Editing a minibinder against a MarR family regulator

The target is a MarR family winged helix-turn-helix transcriptional regulator from Alphaproteobacteria.

Target sequence: MAPAGLSVSQFSILSLLQAYQSLKITSLAEMLSMERTTLVRALKPLQAAGWIVAGRADSGRAFDVTLSPSGDAKVAEAIPLWKSAQDAFEREVGQDRAVRIRDEILELNLGG

Starting binder sequence: SEAEERLLERFIATHATIKAEYERAVRLAEANPGSPELRRLADLAEVSQGSFMIPFKESLRRIREAEAQ

The two are predicted to dock like this:
């Protein structure tokens, strides 16, 4: 499943960059619970698409990742598609059934 | 700000939980390739993990607007 042509990691990375504009790789990894090498590999297609700009900082290990204008447009396009996908799945499996399935496997209680 | 930091801490904890359960759902579906029910669960978990960004960003926006006034 890839609403807007984005994996869950790609959508999550771009979404955080839209909220913060620029983040260090270490901050992104912490926020997304991703290992740094996994995150670096996930960033490459986003950079190739022109959605992010990732540069080496003088500090060596810290990269700043910045959302480009085209990346901002991609997030804006993707948000309603991800919402629609969520709504469609809940409608297909029924809201009560979707919640029970998630609770059984995910055991998740989301606040607010 | 303190409000933004508290929201981020809640986001990190909740997102980590959702991500771990998504990964579990994927492992179950891969272990049972003939089960369309488990595949649908994994798809739902994947979409739910991604769409969680939306309420986080909305809450962050509201905090920033309140603090700018």
């Amino acid at each position: 499943m890839a609403p807007a042509g984005l994996s869950v990691s790609q959508f999550s990375i771009l979404s955080l960059l839209q909220a913060y504009q620029s983040l260090k790789i270490t901050s992104l990894a912490e926020m997304l619970s991703m290992e740094r090498t996994t995150l670096v590999r996930a960033l490459k297609p986003l950079q190739a698409a022109g959605w992010i700009v990732a540069g080496r900082a003088d500090s060596g290990r810290a990269f700043d990742v910045t959302l480009s204008p085209s990346g901002d447009a991609k997030v804006a396009e993707a948000i309603p598609l991800w919402k629609s996908a969520q709504d469609a799945f809940e409608r297909e499996v029924g809201q009560d059934r979707a919640v029970r399935i998630r609770d059984e496997i995910l055991e998740l209680n989301l606040g607010g | 700000s303190e409000a933004e930091e508290r929201l981020l801490e809640r986001f990190i904890a909740t997102h980590a939980t959702i991500k771990a359960e998504y990964e579990r759902a994927v492992r179950l579906a891969e272990a049972n390739p003939g089960s369309p029910e488990l595949r649908r669960l994994a798809d739902l978990a994947e979409v739910s993990q991604g769409s969680f960004m939306i309420p986080f960003k909305e809450s962050l926006r509201r905090i920033r607007e309140a603090e700018a006034q």

All structures and binding outcomes here are computed predictions, and none has been measured.

We begin with M53->V in the binder's second helix, and relative to the starting design, predicted binding deteriorates. Methionine lies against the target's F11, S12, S15 and L16. Valine keeps the others but loses F11, which suggests that this spot suits a long, flexible hydrophobic side chain. New contacts appear elsewhere, including one from the binder's I54 to that same phenylalanine, but they do not compensate. The starting design remains the current lead.

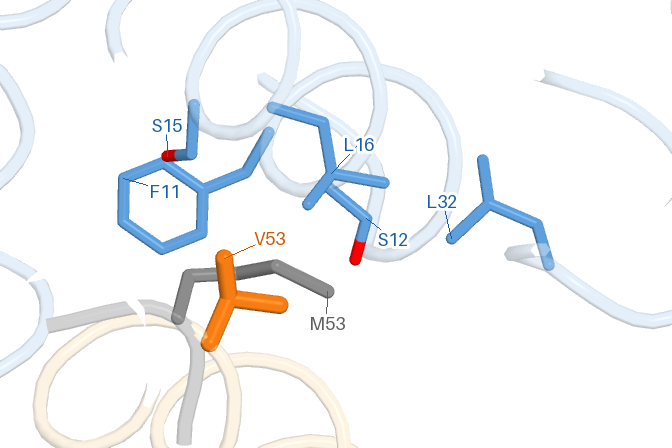
M53->V near the target's F11, S12, S15 and L16, with the old side chain in gray, the new one in orange and target residues in blue. Each close-up shows one of several predicted models, with close polar atoms joined by dashes; some don't hold up in repeat predictions, and the text doesn't count them.

After K57->P, also in the second helix, the modelled interface is plausibly less stable. The lysine touches the target's S15 and Q18 and donates a hydrogen bond to Q18. Proline gives all of that up for a contact with the target's A19. The lost hydrogen bond is a likely cost, and proline, with no backbone NH, may also strain the helix. We keep the lysine.

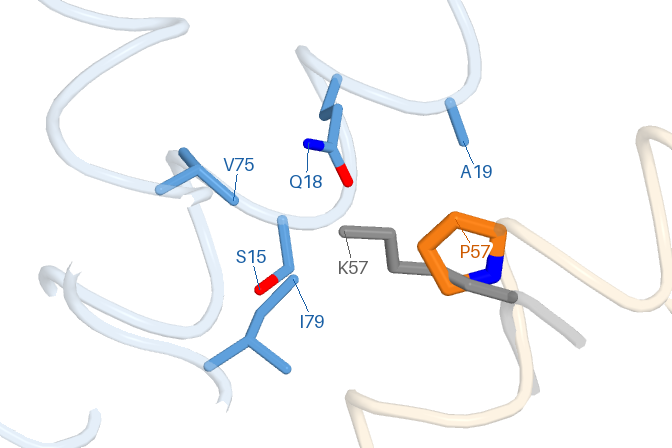
K57->P beside the target's S15, Q18 and A19.

The L44->F candidate shows essentially unchanged predicted binding. Earlier along the second helix, this leucine meets the target's F89 and A98, while phenylalanine meets only F89. The binder's F11 also loses touch with the target's M31. The larger ring seems to be tolerated without adding anything, and the current lead stands.

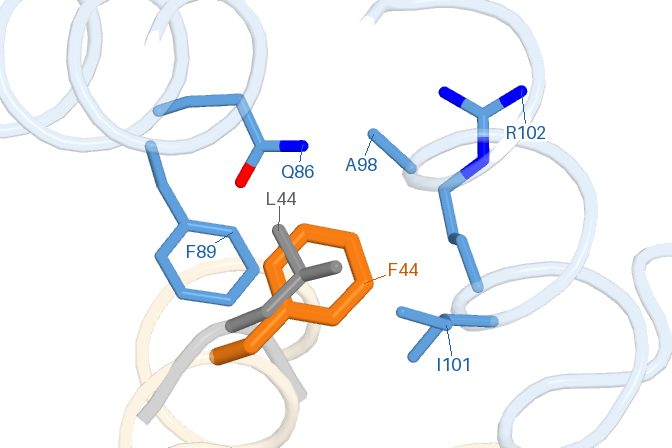
L44->F with the target's F89 and A98 among the surrounding residues.

Next comes S48->R, one turn further on, and the computed verdict is an improved binder. Serine hydrogen bonds to the target's Q86 through both its side chain and its backbone. In this model arginine loses those bonds and reaches the target's I101, while the binder's R40 comes into contact with the target's E92. Arginine has a long aliphatic stem that can rest against a hydrophobic neighbor, so extra reach may be what helps. This candidate becomes the current lead.

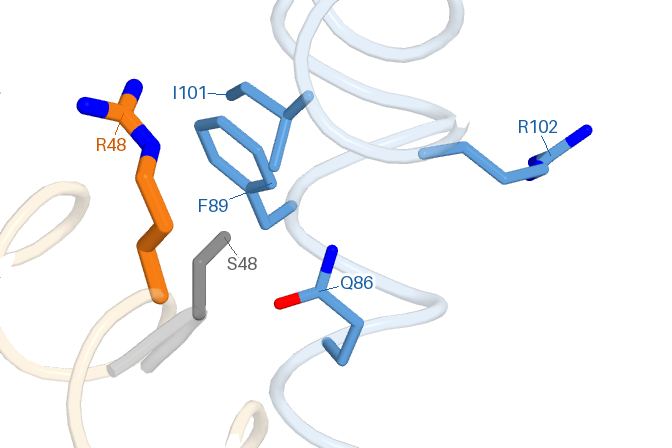
S48->R near the target's Q86, F89, I101 and R102.

With K57->L, predicted binding falls relative to the current lead. Leucine stays against the target's S15 but loses Q18, along with the hydrogen bond. Leucine is comfortable in a helix, so the backbone strain we suspected for proline cannot explain both results. What the two edits share is the loss of Q18, which argues for a long side chain with a hydrogen bond donor at its tip. K57 stays.

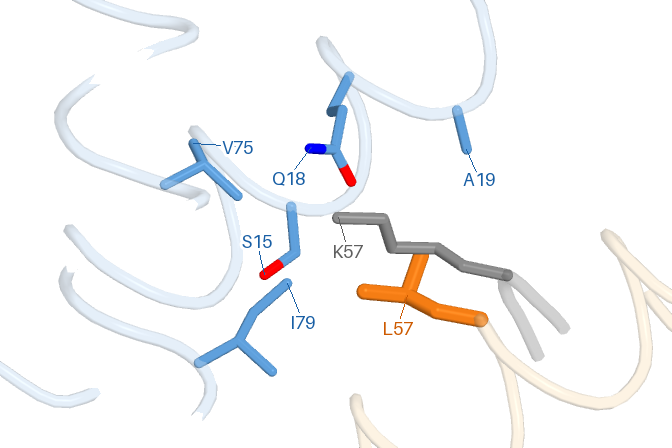
K57->L alongside the target's S15, Q18 and A19.

The predicted interface after S51->D is plausibly much less stable. In the current lead, this second-helix serine touches the target's Q86 and hydrogen bonds to the backbone of the target's W82. Aspartate keeps the Q86 contact and loses the bond. A carboxylate cannot donate a hydrogen bond as a hydroxyl does, and it is costly to shield from water, so either property could hurt here. The edit is dropped.

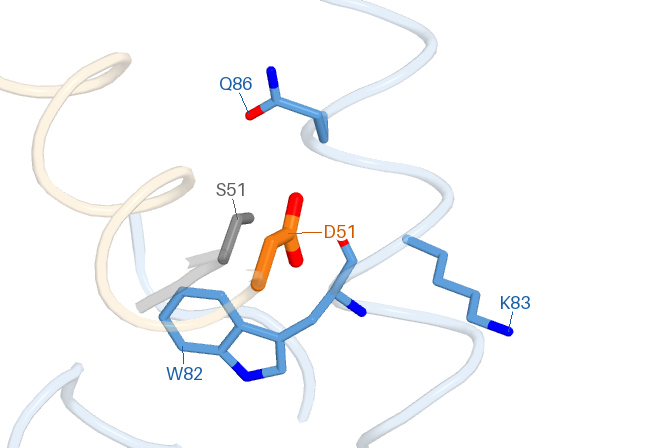
S51->D next to the target's W82, K83 and Q86.

The E46->D candidate shows sharply reduced binding in the prediction. Both acids contact the target's V8 from the second helix, so the contacts do not explain the drop. Aspartate has the same charge but is one methylene shorter and less favorable in a helix, and either difference might matter. We stay with glutamate.

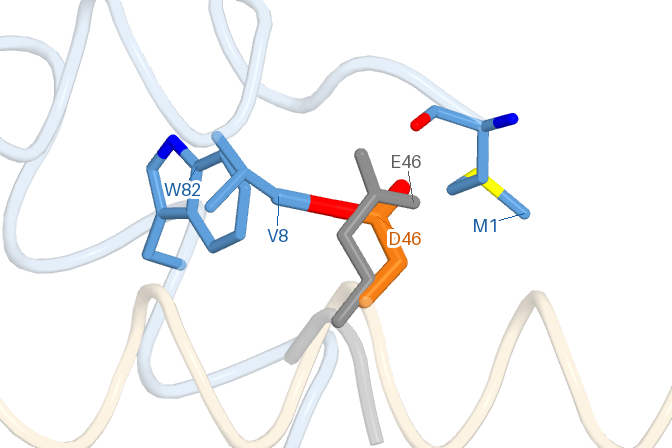
E46->D among the target's M1, V8 and W82.

Now take F11->V in the binder's first helix, where the computed verdict is a badly impaired binder. The phenylalanine rests against the target's L16 and M31, whereas valine makes no consistent contact with the target. A large ring can span the distance to these hydrophobic side chains, and valine presumably leaves a gap. The binder's K57 and L60 pick up the target's A19, but that does not make up the loss, and the current lead is unchanged.

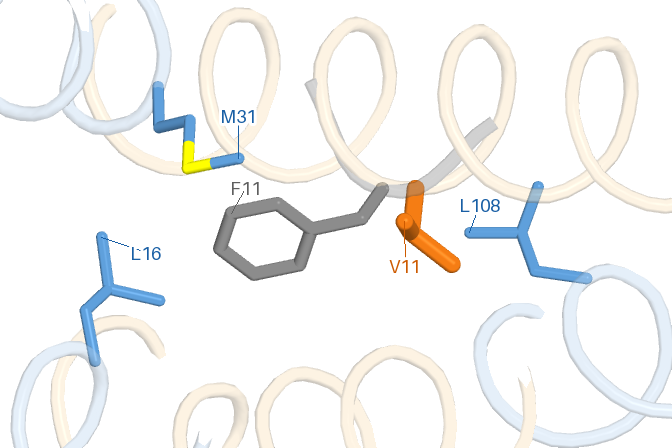
The binder's F11->V edit with the target's L16, M31 and L108.

For G50->S, back in the second helix, modelled binding deteriorates greatly. Glycine only grazes the target's V8, F11, S12 and W82. Serine makes a firmer contact with W82, but the binder shifts position, parting its Y22 from the target's V8 and its V47 from the target's A85. The likely reading is that the helix passes so close to the target that even a small side chain displaces it. We keep glycine.

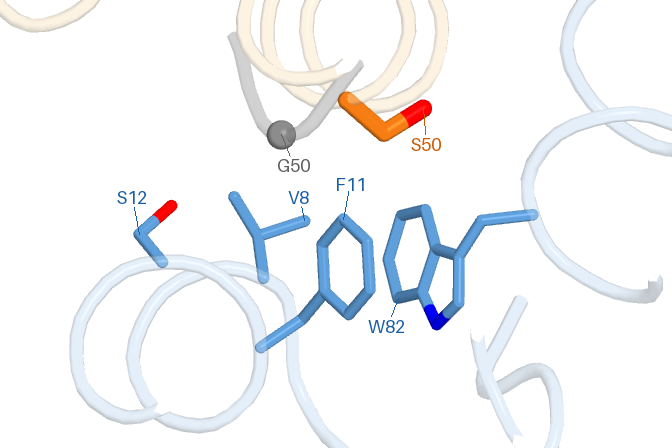
G50->S surrounded by the target's V8, F11, S12 and W82.

After S51->L, the modelled interface is plausibly far less stable. Like aspartate, leucine touches the target's Q86 but loses the hydrogen bond to the backbone of W82. Further away, the binder's K19 loses a hydrogen bond to the backbone of the target's S33. Since an acidic and a hydrophobic replacement both fare poorly, charge alone is not the explanation, and serine's small size and hydroxyl are the likelier assets. S51 is retained.

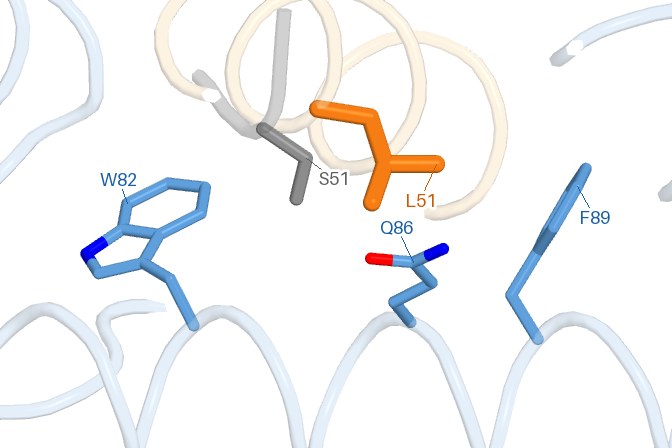
S51->L close to the target's W82, Q86 and F89.

The L44->R candidate shows improved predicted binding. In the current lead, the leucine lies against the target's F89 and V93, and arginine keeps both. The binder's R40 actually loses its salt bridge with the target's E92, so the contacts do not account for the gain. Perhaps arginine's stem preserves the hydrophobic contact while its charged tip suits the nearby solvent, an option that leucine and phenylalanine lack. This becomes the current lead, carrying both S48->R and L44->R.

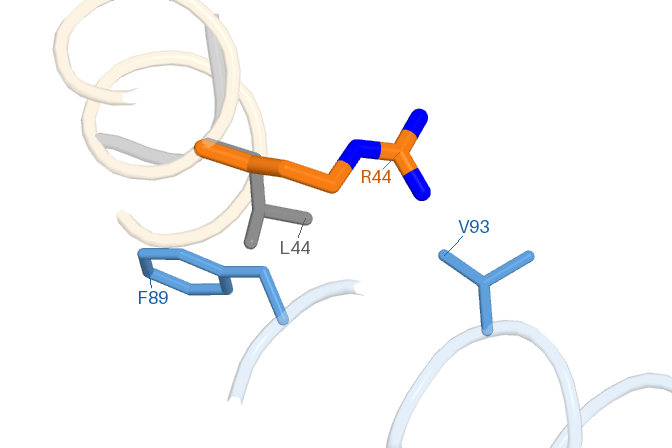
L44->R against the target's F89 and V93.

For the neighboring edit D43->P, the predicted verdict is a severely impaired binder. Aspartate only brushes the target's M1 and F89, and proline sits more firmly against F89. Closer contact is therefore no guarantee of a better design. The cost probably comes from putting proline inside the second helix, where it breaks the backbone hydrogen bonding. We do not carry it forward.

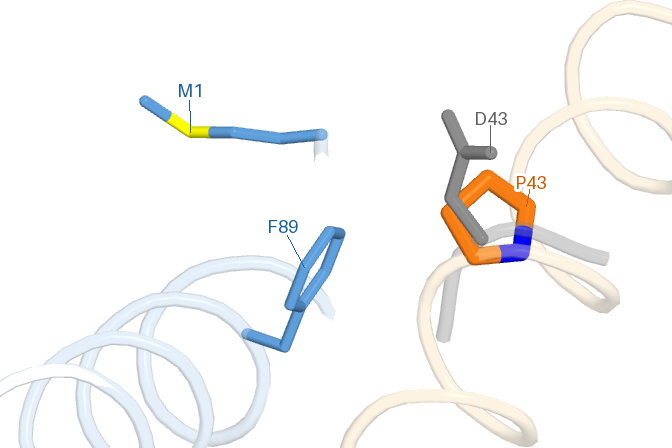
D43->P with the target's M1 and F89.

With K19->M in the first helix, computed binding drops a long way below that of the current lead. Both side chains touch the target's S33, which lies in a loop, and the contacts offer no clear explanation. Methionine is similarly long but lacks the charged amine, so a polar tip may suit this stretch of exposed backbone. The lysine remains.

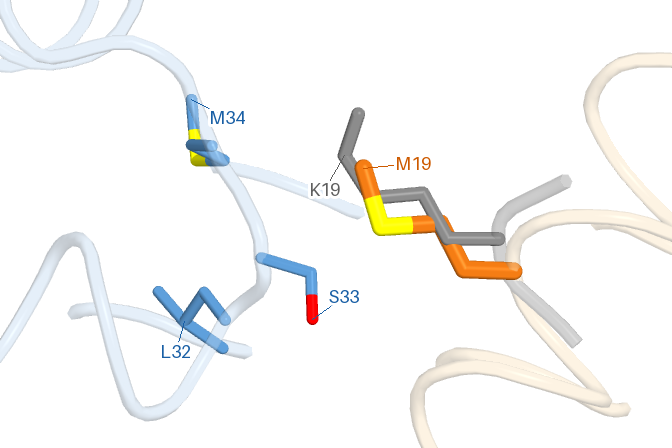
K19->M beside the target's L32, S33 and M34.

The interface predicted after L8->I is plausibly as stable as before. Near the start of the first helix, either residue contacts the target's M31, although with isoleucine the binder's F11 slips away from the target's L16. The two isomers offer similar hydrophobic bulk, and their branching seems to matter little here. With no clear gain, we keep leucine.

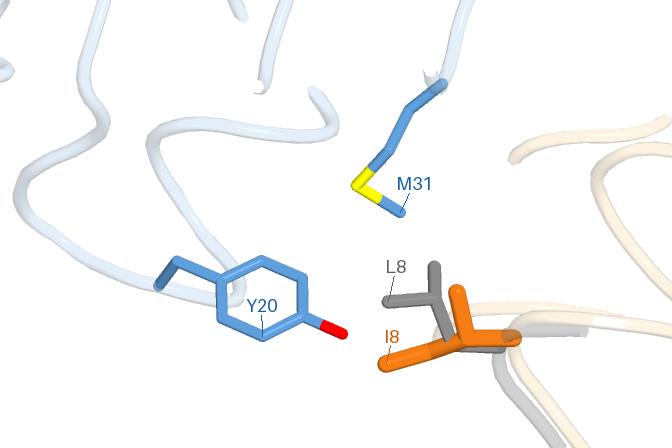
L8->I near the target's Y20 and M31.

The A16->S candidate shows about the same predicted binding as the current lead. Alanine and serine alike only skim the target's S33 from the first helix. Elsewhere, the binder's R40 regains its salt bridge with the target's E92, while the binder's F11 loses the target's L16. This position appears peripheral enough that a hydroxyl makes little difference, and the edit is not adopted.

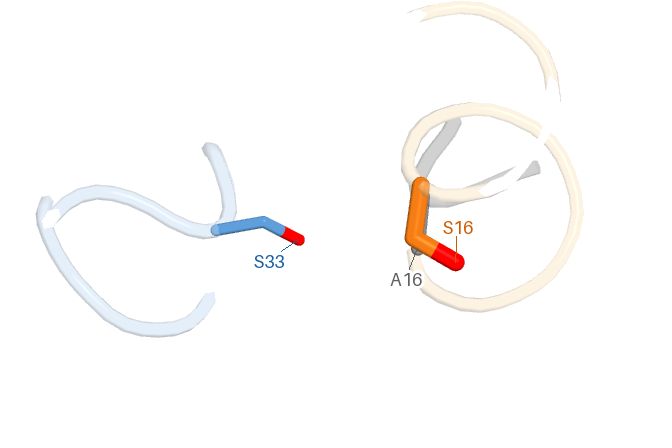
A16->S next to the target's S33.

For G50->K, the computed verdict is a greatly impaired binder. Glycine lies just within reach of the target's V8, F11, S12 and W82, but with lysine the prediction finds no reliable bound arrangement, so we cannot say what the new side chain touches. The result fits the crowding we inferred from serine, now with a much larger, charged residue. Glycine stays.

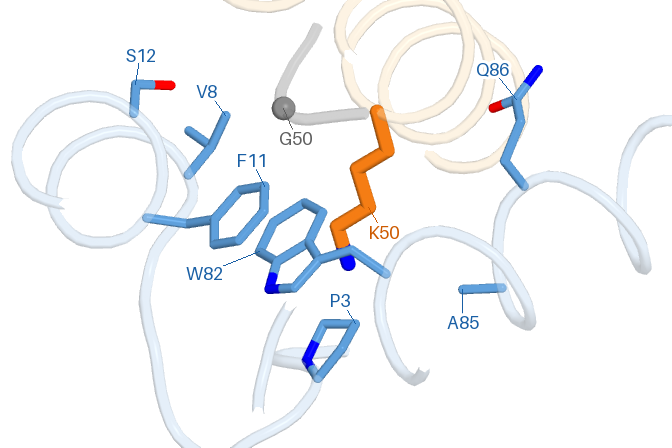
G50->K laid onto the earlier design's pose, among target residues including V8, F11, S12 and W82.

The best design overall carries S48->R and L44->R. It is predicted to bind far better than the starting design, and its interface is modelled with confidence.

Final binder sequence: SEAEERLLERFIATHATIKAEYERAVRLAEANPGSPELRRLADRAEVRQGSFMIPFKESLRRIREAEAQ

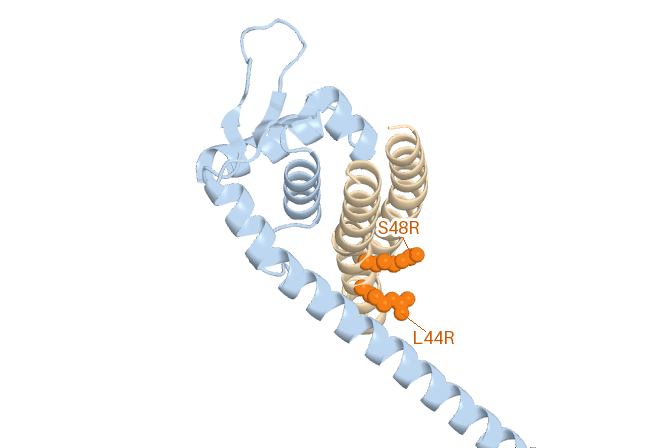
The whole final complex, with the target in pale blue, the binder in pale orange and the side chains changed by S48->R and L44->R as orange spheres.

So what does this target want from a binder? The predictions favor substantial hydrophobic side chains against its helical surface: the binder's F11 reaching the target's L16 and M31, and the binder's M53 reaching the target's F11, S12, S15 and L16. Valine appears too short at either position, while binder position 8 accepts leucine or isoleucine. The binder's V47, I54, F56 and L60 add further hydrophobic contact in the final model, though no candidate tests them.

Near the target's Q86, F89 and V93, the predictions favor arginine at binder positions 44 and 48, for reasons that remain uncertain. In the final model R44 lies against F89 and V93, while R48 no longer shows the I101 contact and hydrogen bonds to Q86 through its backbone. Long polar side chains are also preferred at the binder's K57, for the hydrogen bond to the target's Q18, at K19, beside the target's S33, and at E46, beside the target's V8.

Where the second helix passes the target's W82, the predictions favor staying small, with glycine at binder position 50 and serine at 51, whose hydrogen bond goes to the target's Q86 in the final model. They argue against adding bulk at those two positions, against proline at 43 or 57, and against assuming that a conservative swap is harmless.